Client: A target phenylalanine, just past the end of a helix, sits between two helices of my 80-residue minibinder. The target is an ethanolamine utilization protein from Bacilli.

Target sequence: MNVQQLQQLIQEIVTTFVQPKKRLLIVHPHTTISLKQMETLSSYCTVEEWQEGTDATNIPQMFYDAIVFLEVDQVFIIASAQGLPNSPATLFLADLLLRGEPAVLVPQQKMAEVMTAKQPNAYSSMLQKHMESLKTFGCDLQLFSQLIPSIKATRQDLSFADQQTVYITEEMIRTFQGQQLVIPATTRLTPLALDVLQEKGITIQRK

Starting binder: MSEDERKLLEFYKKVLAGTLTYEEAEKETEKLLGIYFSLRSKYIQSGSEKDYERAANFIKGLLKAVRKFLRILKAKEAAQ

Computed backbone of the complex, before any changes:
């Protein structure tokens, strides 16, 4: 199967699972406010705390629905917008952006007020321009009050589970561990996959 | 981190590095699907919520990795 066909198969498999809670990786400054925000988020989703200084290459980003930076201050915003990281957290964001990975930024109150200001002065206009730069880099700047509805607003699209023929190939069987392969009733196997199953003595069960 | 999750992370690193050919990505994806079917068989045999979540998280992570590969490939083709 080509990669597009494999993607379609994987999408169909994902739709067979009951939607689990969203999983978030949280970067935060460990203030009274950010700890309270962590507690609040924990009631809606699975939260995991970024260990300060952990290399982005050792973070399994594909297992998280979002990477969220809480209580970002003025220094964080300016340093990140200018590409001049000056802390473990700004270095981590820079690494994510270099990889084209999205990040959610939740500004602390002062910066949230700047972000939503209707008539900014020259100084707050400059800060708003840095915030716009971060948006063009792939950051999503949200108020904390907006984050909770965003997490809850996931909709399952079940249209993926339509008339696609699913094939199990020889290569998939080579990495299979066990004596019994359990597959969906609609799944087909290539002739080579059947030969390898018989050679290895692996039985098939359709559920 | 389990060995199956580590293998998925290694694939994702290669996707991000942009070093995979289409054929290599195809073969690596098929290998990771074999691992998923092992996790699925285990979950069905055990019936445990832990094994269910492990299988679900693995296949969701694989979907993200494959989608990322295709997005990077499209971006490379558009730049030519």
């Amino acid at each position: 199967m080509n990669v597009q066909q494999l993607q379609q198969l994987i999408q169909e498999i994902v739709t067979t699972f009951v939607q689990p809670k969203k999983r978030l990786l949280i970067v935060h400054p460990h203030t009274t406010i950010s700890l309270k925000q962590m507690e609040t988020l924990s009631s809606y989703c699975t939260v995991e705390e970024w260990q300060e200084g952990t290399d982005a290459t050792n973070i399994p980003q594909m297992f998280y629905d979002a990477i969220v930076f809480l209580e970002v201050d003025q220094v964080f915003i300016i340093a990140s917008a200018q590409g001049l990281p000056n802390s473990p957290a700004t270095l981590f964001l820079a690494d994510l952006l270099l990889r084209g990975e999205p990040a959610v930024l939740v500004p602390q109150q002062k910066m949230a007020e700047v972000m939503t200001a209707k008539q900014p002065n020259a100084y707050s206009s400059m800060l708003q321009k840095h915030m716009e730069s971060l948006k063009t880099f792939g950051c999503d700047l949200q108020l904390f009050s907006q984050l909770i509805p965003s997490i809850k607003a996931t909709r399952q699209d079940l249209s993926f589970a339509d008339q696609q023929t699913v094939y199990i190939t020889e290569e998939m069987i080579r990495t299979f561990q066990g004596q019994q392969l359990v597959i969906p009733a609609t799944t087909r196997l290539t002739p080579l996959a059947l030969d390898v199953l018989q050679e290895k003595g692996i039985t098939i069960q359709r559920k | 981190m389990s060995e199956d999750e580590r293998k998925l992370l290694e694939f994702y690193k290669k996707v991000l590095a942009g070093t995979l050919t289409y054929e290599e990505a195809e073969k690596e994806t098929e290998k990771l699907l074999g691992i998923y079917f092992s996790l699925r068989s285990k979950y069905i045999q055990s019936g445990s919520e832990k094994d269910y979540e492990r299988a679900a998280n693995f296949i969701k992570g694989l979907l993200k990795a494959v989608r990322k590969f295709l997005r990077i490939l499209k971006a490379k083709e558009a730049a030519q």

Consultant: That is target Phe17, which continues a nonpolar stripe formed by Leu6, Ile10, Ile13 and Val14. Binder helices 2 and 3 flank the stripe, while helix 1 lies against target Met62 and Phe63. All the structures and binding effects we discuss are computed, not measured. Each variant is compared with the template, the best design so far.

Client: What does L9F do? Binder Leu9, in helix 1, rests on target Pro60 and Met62.

Consultant: It scores above the starting design and becomes the template. Phe9 keeps both contacts and also reaches target Thr57, Asn58 and Ile59. The broader ring probably covers more of this loop than leucine can.

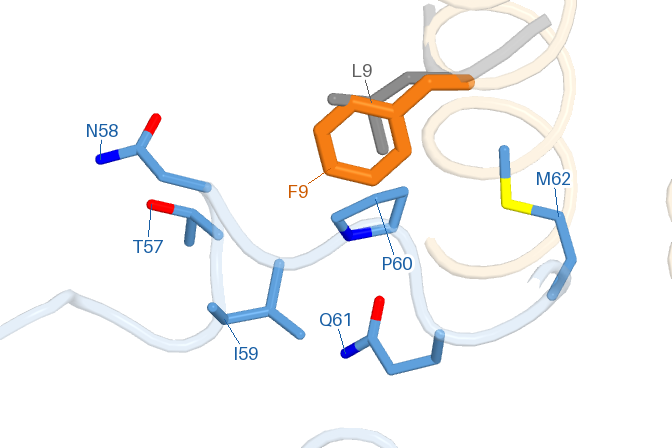
L9F beside target Thr57 through Met62, with the old side chain gray, the new one orange and target residues blue. In every panel, a dashed line is a polar contact in that particular model; the description keeps to bonds found in a majority of the models.

Client: And E5D? Glu5, in the same binder helix, touches target Phe63.

Consultant: Computed binding is about unchanged, so Glu5 stays. Aspartate still meets Phe63, suggesting that either length of acidic side chain serves here.

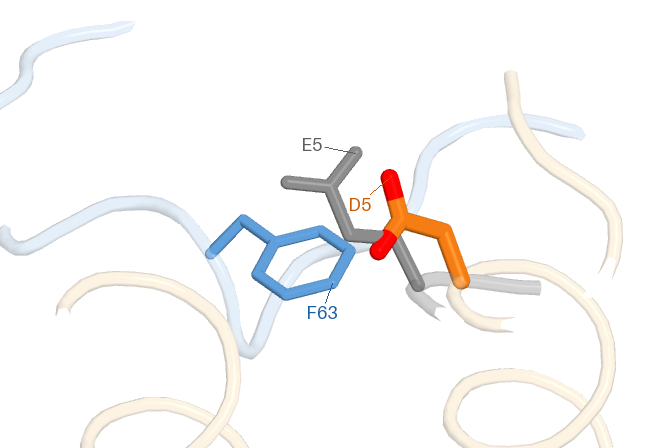
E5D beside target Phe63.

Client: In binder helix 3, Leu70 lies against target Val3, Gln4 and Gln7. How does L70E fare?

Consultant: It comes out ahead in the prediction and is carried forward. Glu70 retains only the Val3 contact, while binder Glu26 gains target Leu6 and binder Phe37 gains target Met172. A charged group may suit this partly polar spot, but the contacts don't clearly explain the gain.

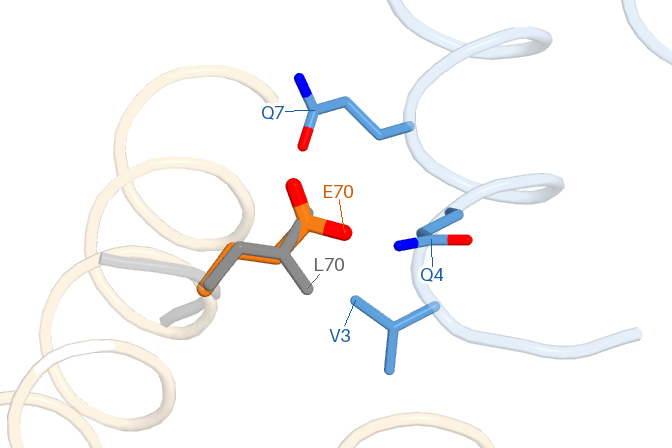
L70E with target Val3, Gln4 and Gln7.

Client: What about L63T with V66L? Binder Leu63 contacts target Ile10, Gln11 and Val14, and binder Val66 meets target Gln7.

Consultant: Computed binding goes down sharply, and the pair is dropped. Thr63 only grazes Val14, Leu66 sits on Ile10, and the binder shifts position. A small polar residue may cover the nonpolar stripe poorly, though this variant alone cannot separate the substitutions.

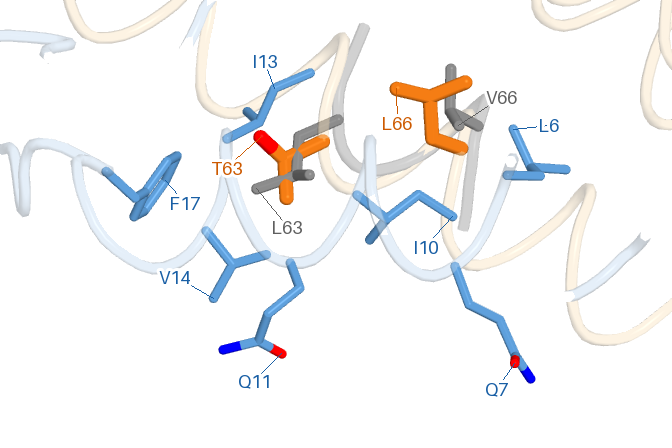
L63T and V66L with target residues including Gln7, Ile10, Gln11 and Val14.

Client: Gln45, in binder helix 2, has no lasting contact with the target. What happens with Q45E?

Consultant: The variant scores about level with the template, which stays as it is. Glu45 finds no steady partner either, which is presumably why the added charge matters little.

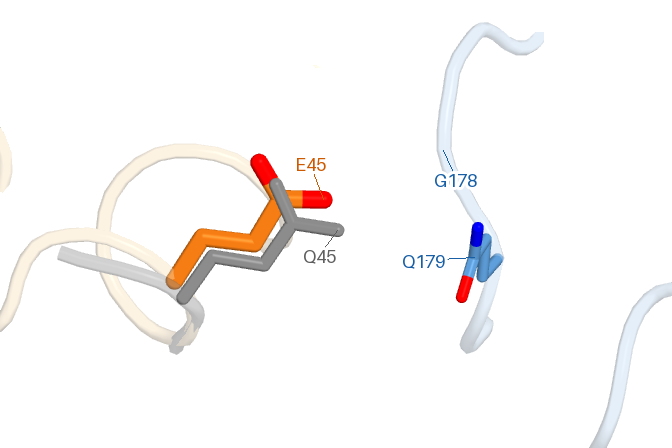
Q45E with target Gly178 and Gln179.

Client: Binder Glu30, in helix 2, hydrogen-bonds to target Thr169 and lies against Leu6, Glu171 and Met172. What does E30H do?

Consultant: It scores below the template and is not kept. Histidine preserves the packing but loses the hydrogen bond, so the carboxylate's link to Thr169 seems to matter.

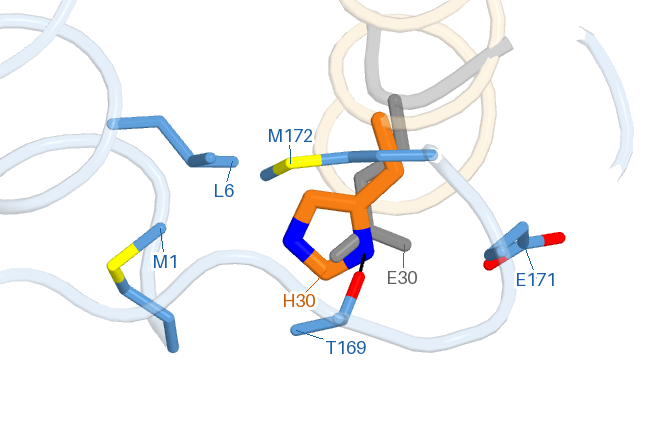
E30H among target Met1, Leu6, Thr169, Glu171 and Met172.

Client: Next door, binder Thr29 touches target Leu6. How about T29V?

Consultant: The prediction hardly moves, and Thr29 remains. Valine has a similar branched shape and meets the same leucine, so the hydroxyl appears unimportant.

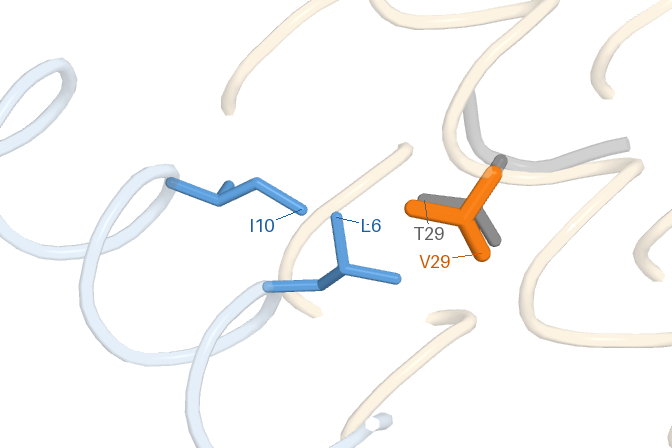
T29V with target Leu6 and Ile10.

Client: L16E replaces a leucine in binder helix 1 that leans on target Arg99. What follows?

Consultant: The variant comes out behind in the prediction, so Leu16 stays. Glu16 forms a salt bridge with target Arg99 and a hydrogen bond to Gln61, but it also sits near target Glu101. Repulsion between the acids, plus the cost of drawing a charge out of water, may outweigh the new bonds.

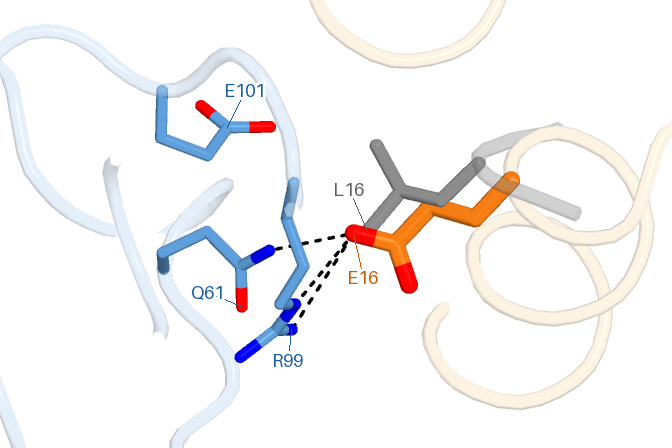
L16E with target Gln61, Arg99 and Glu101.

Client: And Y22E? Tyr22, in binder helix 2, rests on target Val3.

Consultant: Computed binding holds about steady, and the template is unchanged. Glu22 scarcely reaches Val3, which suggests that the ring's contact contributes little.

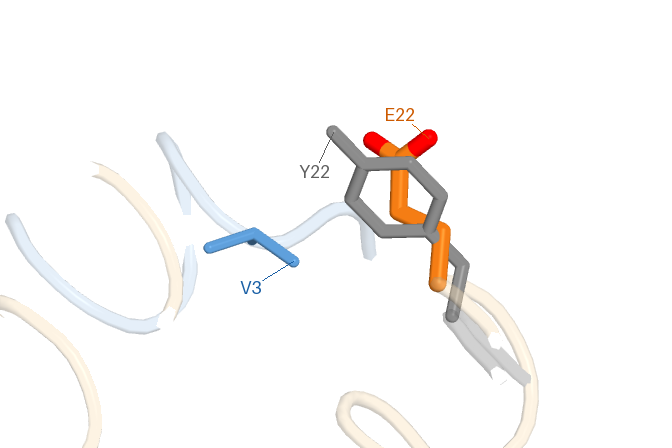
Y22E beside target Val3.

Client: What about E30D, at the binder glutamate that bonds to target Thr169 and touches Leu6, Glu171 and Met172?

Consultant: Computed binding goes down, so Glu30 is retained. Asp30 only brushes Leu6 and Thr169, without the hydrogen bond. The charge is the same but the chain is a carbon shorter. Together with histidine, this suggests a need for both glutamate's reach and its carboxylate.

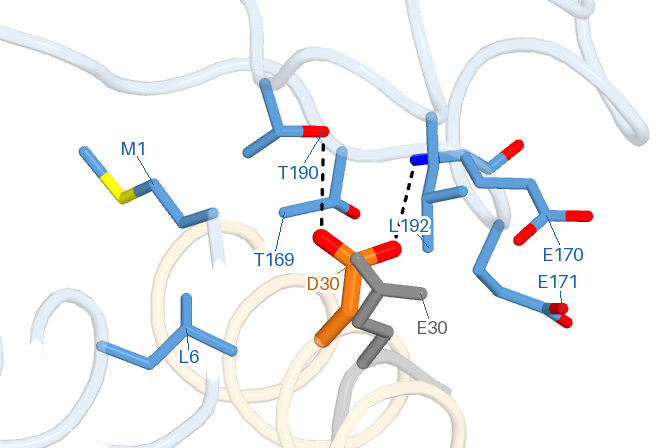
E30D with target residues including Leu6, Thr169 and Glu171.

Client: How does E5F with F69I do? Binder Glu5 meets target Phe63, and Phe69 in binder helix 3 meets target Val3.

Consultant: The pair scores below the template, and neither is adopted. Each new residue keeps its predecessor's partner, but binder Leu8 loses target Phe63. The new ring might displace Leu8, or isoleucine might cover Val3 less well. The two effects cannot be separated.

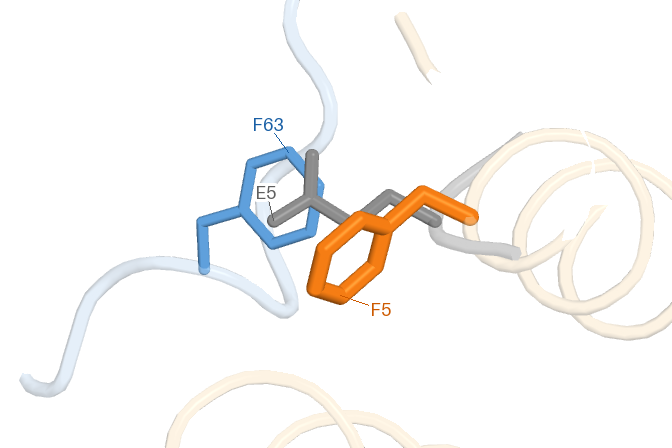
E5F beside target Phe63.

Client: Now L33I with K60I. Leu33, in binder helix 2, touches target Ile10 and Met172. Lys60, in binder helix 3, touches target Val18 and forms a salt bridge with Asp65.

Consultant: This variant comes out ahead in the prediction, and both substitutions join the template. Ile33 keeps the same partners, while Ile60 gives up the salt bridge and settles against target Val14, Pro20 and Arg155. Nonpolar packing there may be worth more than an exposed ion pair, although neither substitution can take the credit alone.

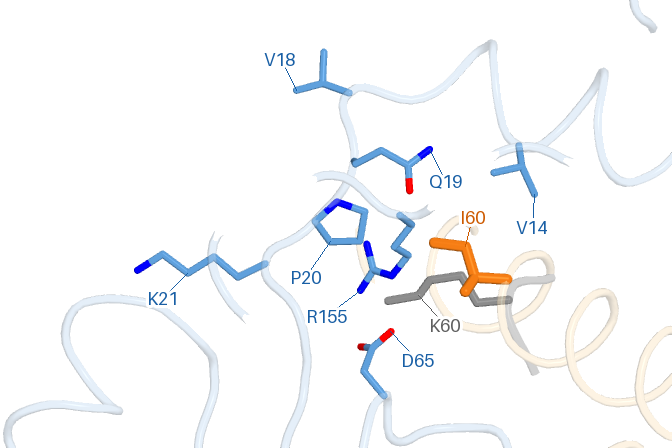
K60I with target residues including Val14, Val18, Pro20, Asp65 and Arg155.

Client: Arg40, in binder helix 2, lies against target Val182. What does R40F give?

Consultant: It scores far below the template and is discarded. Phe40 keeps Val182 and adds target Phe17, but binder Tyr36 loses Phe17 and binder Phe37 loses target Met172. The added ring may disrupt the packing of the aromatic residues already there.

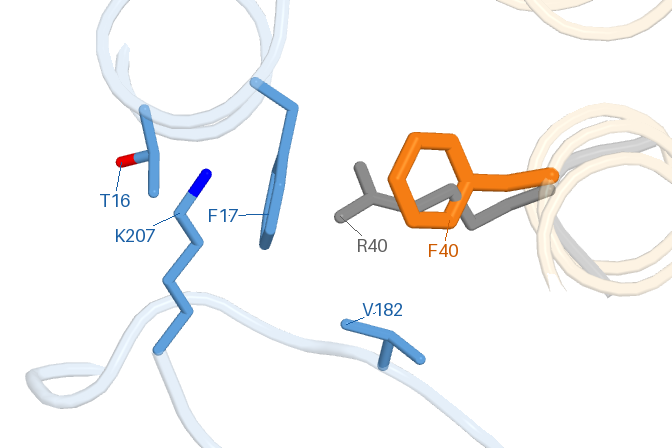
R40F with target Thr16, Phe17, Val182 and Lys207.

Client: And I59M with I60V? Binder Ile59 spans target Ile10, Ile13, Val14 and Phe17, while binder Ile60 meets target Val14, Pro20 and Arg155.

Consultant: Computed binding goes down a long way, so both isoleucines stay. Met59 has the same partners, but Val60 keeps only Val14. Valine's shorter reach, methionine's greater flexibility, or both could be responsible.

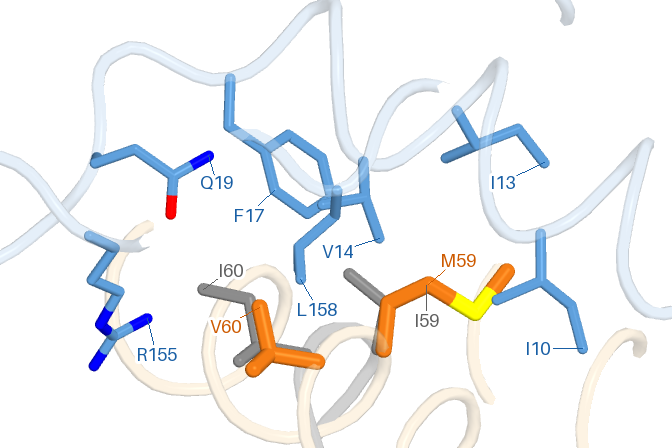
I59M and I60V with target residues including Ile10, Ile13, Val14, Phe17 and Arg155.

Client: What does V66L do by itself? Binder Val66 still touches target Gln7.

Consultant: It roughly ties in the prediction and is not taken up, even though Leu66 reaches target Val3 and Leu6 as well as Gln7. That points to L63T as the likely cause of the earlier large drop, although the template has changed since.

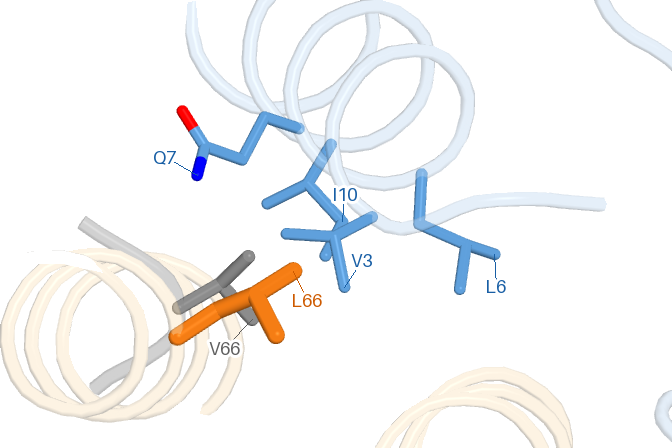
V66L with target Val3, Leu6, Gln7 and Ile10.

Client: Ser38, in binder helix 2, hydrogen-bonds to the backbone of target Gln177. How does S38M compare?

Consultant: It scores about the same, leaving Ser38 in place. Methionine trades the bond for contact with target Phe176, apparently an even exchange.

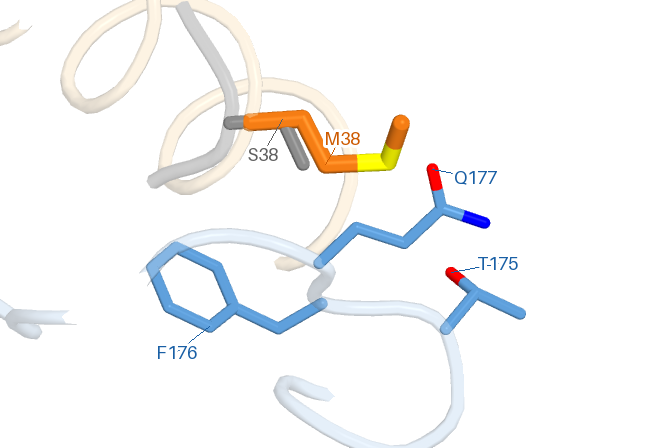
S38M with target Thr175, Phe176 and Gln177.

Client: What about E5M with G34L? Binder Glu5 touches target Phe63, and Gly34 in binder helix 2 just skims target Met172, Thr175 and Phe176.

Consultant: The pair comes out far behind in the prediction and is set aside. Met5 still meets Phe63, and Leu34 presses against the residues that glycine skimmed. Meanwhile, binder Glu30 loses its bond to target Thr169, and binder Leu8 loses Phe63. Leucine may wedge the surfaces apart, but the methionine could contribute too.

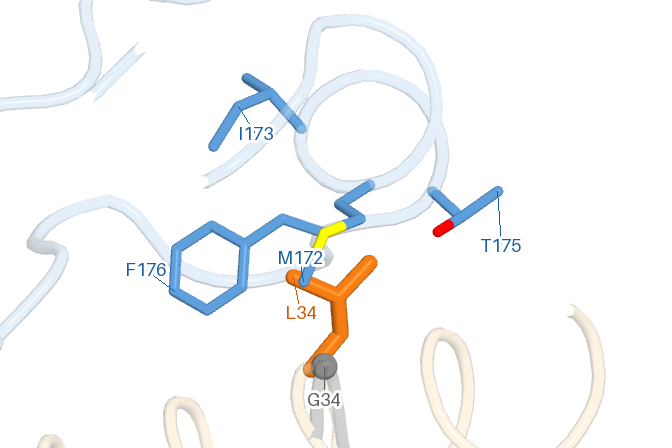
G34L with target Met172, Ile173, Thr175 and Phe176.

Client: Which design is best overall?

Consultant: The one carrying L9F, L33I, K60I and L70E. It scores far above the start, and its interface is predicted with confidence.

Final binder: MSEDERKLFEFYKKVLAGTLTYEEAEKETEKLIGIYFSLRSKYIQSGSEKDYERAANFIIGLLKAVRKFERILKAKEAAQ

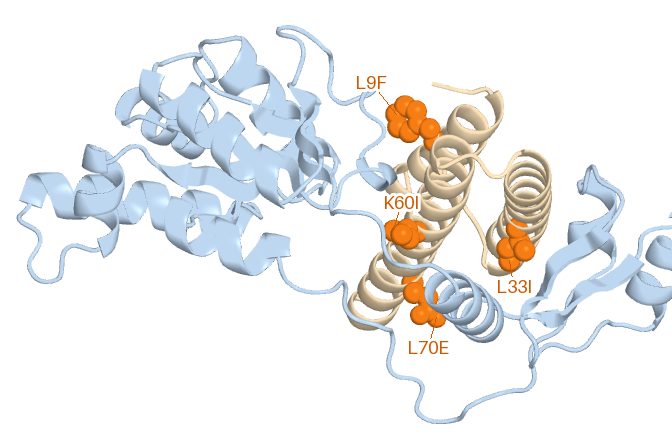
The final complex, with the target pale blue, the binder pale orange and side chains that differ from the start as orange spheres.

Client: So what does this target want from a binder?

Consultant: The predictions favor nonpolar cover over the target stripe from Ile10 to Phe17, supplied by binder Ile33, Tyr36, Ile59, Ile60 and Leu63. Binder Phe37 covers the patch around target Met172 and Phe176, though no variant tests it. They also favor an aromatic ring at binder position 9 against the loop around target Pro60, glutamate at 30 to reach target Thr169, and glutamate over leucine at 70.

On the binder, they disfavor an acid at 16 near target Glu101, histidine or aspartate at 30, and phenylalanine at 40. Paired substitutions warn, less certainly, against a small polar residue at 63, bulk at 34, changing the isoleucines at 59 and 60, and combining phenylalanine at 5 with isoleucine at 69. Positions 22, 29, 38, 45 and 66 tolerate the single substitutions tried. Overall, the predictions favor side chains that fit the target without disturbing their neighbors' main contacts.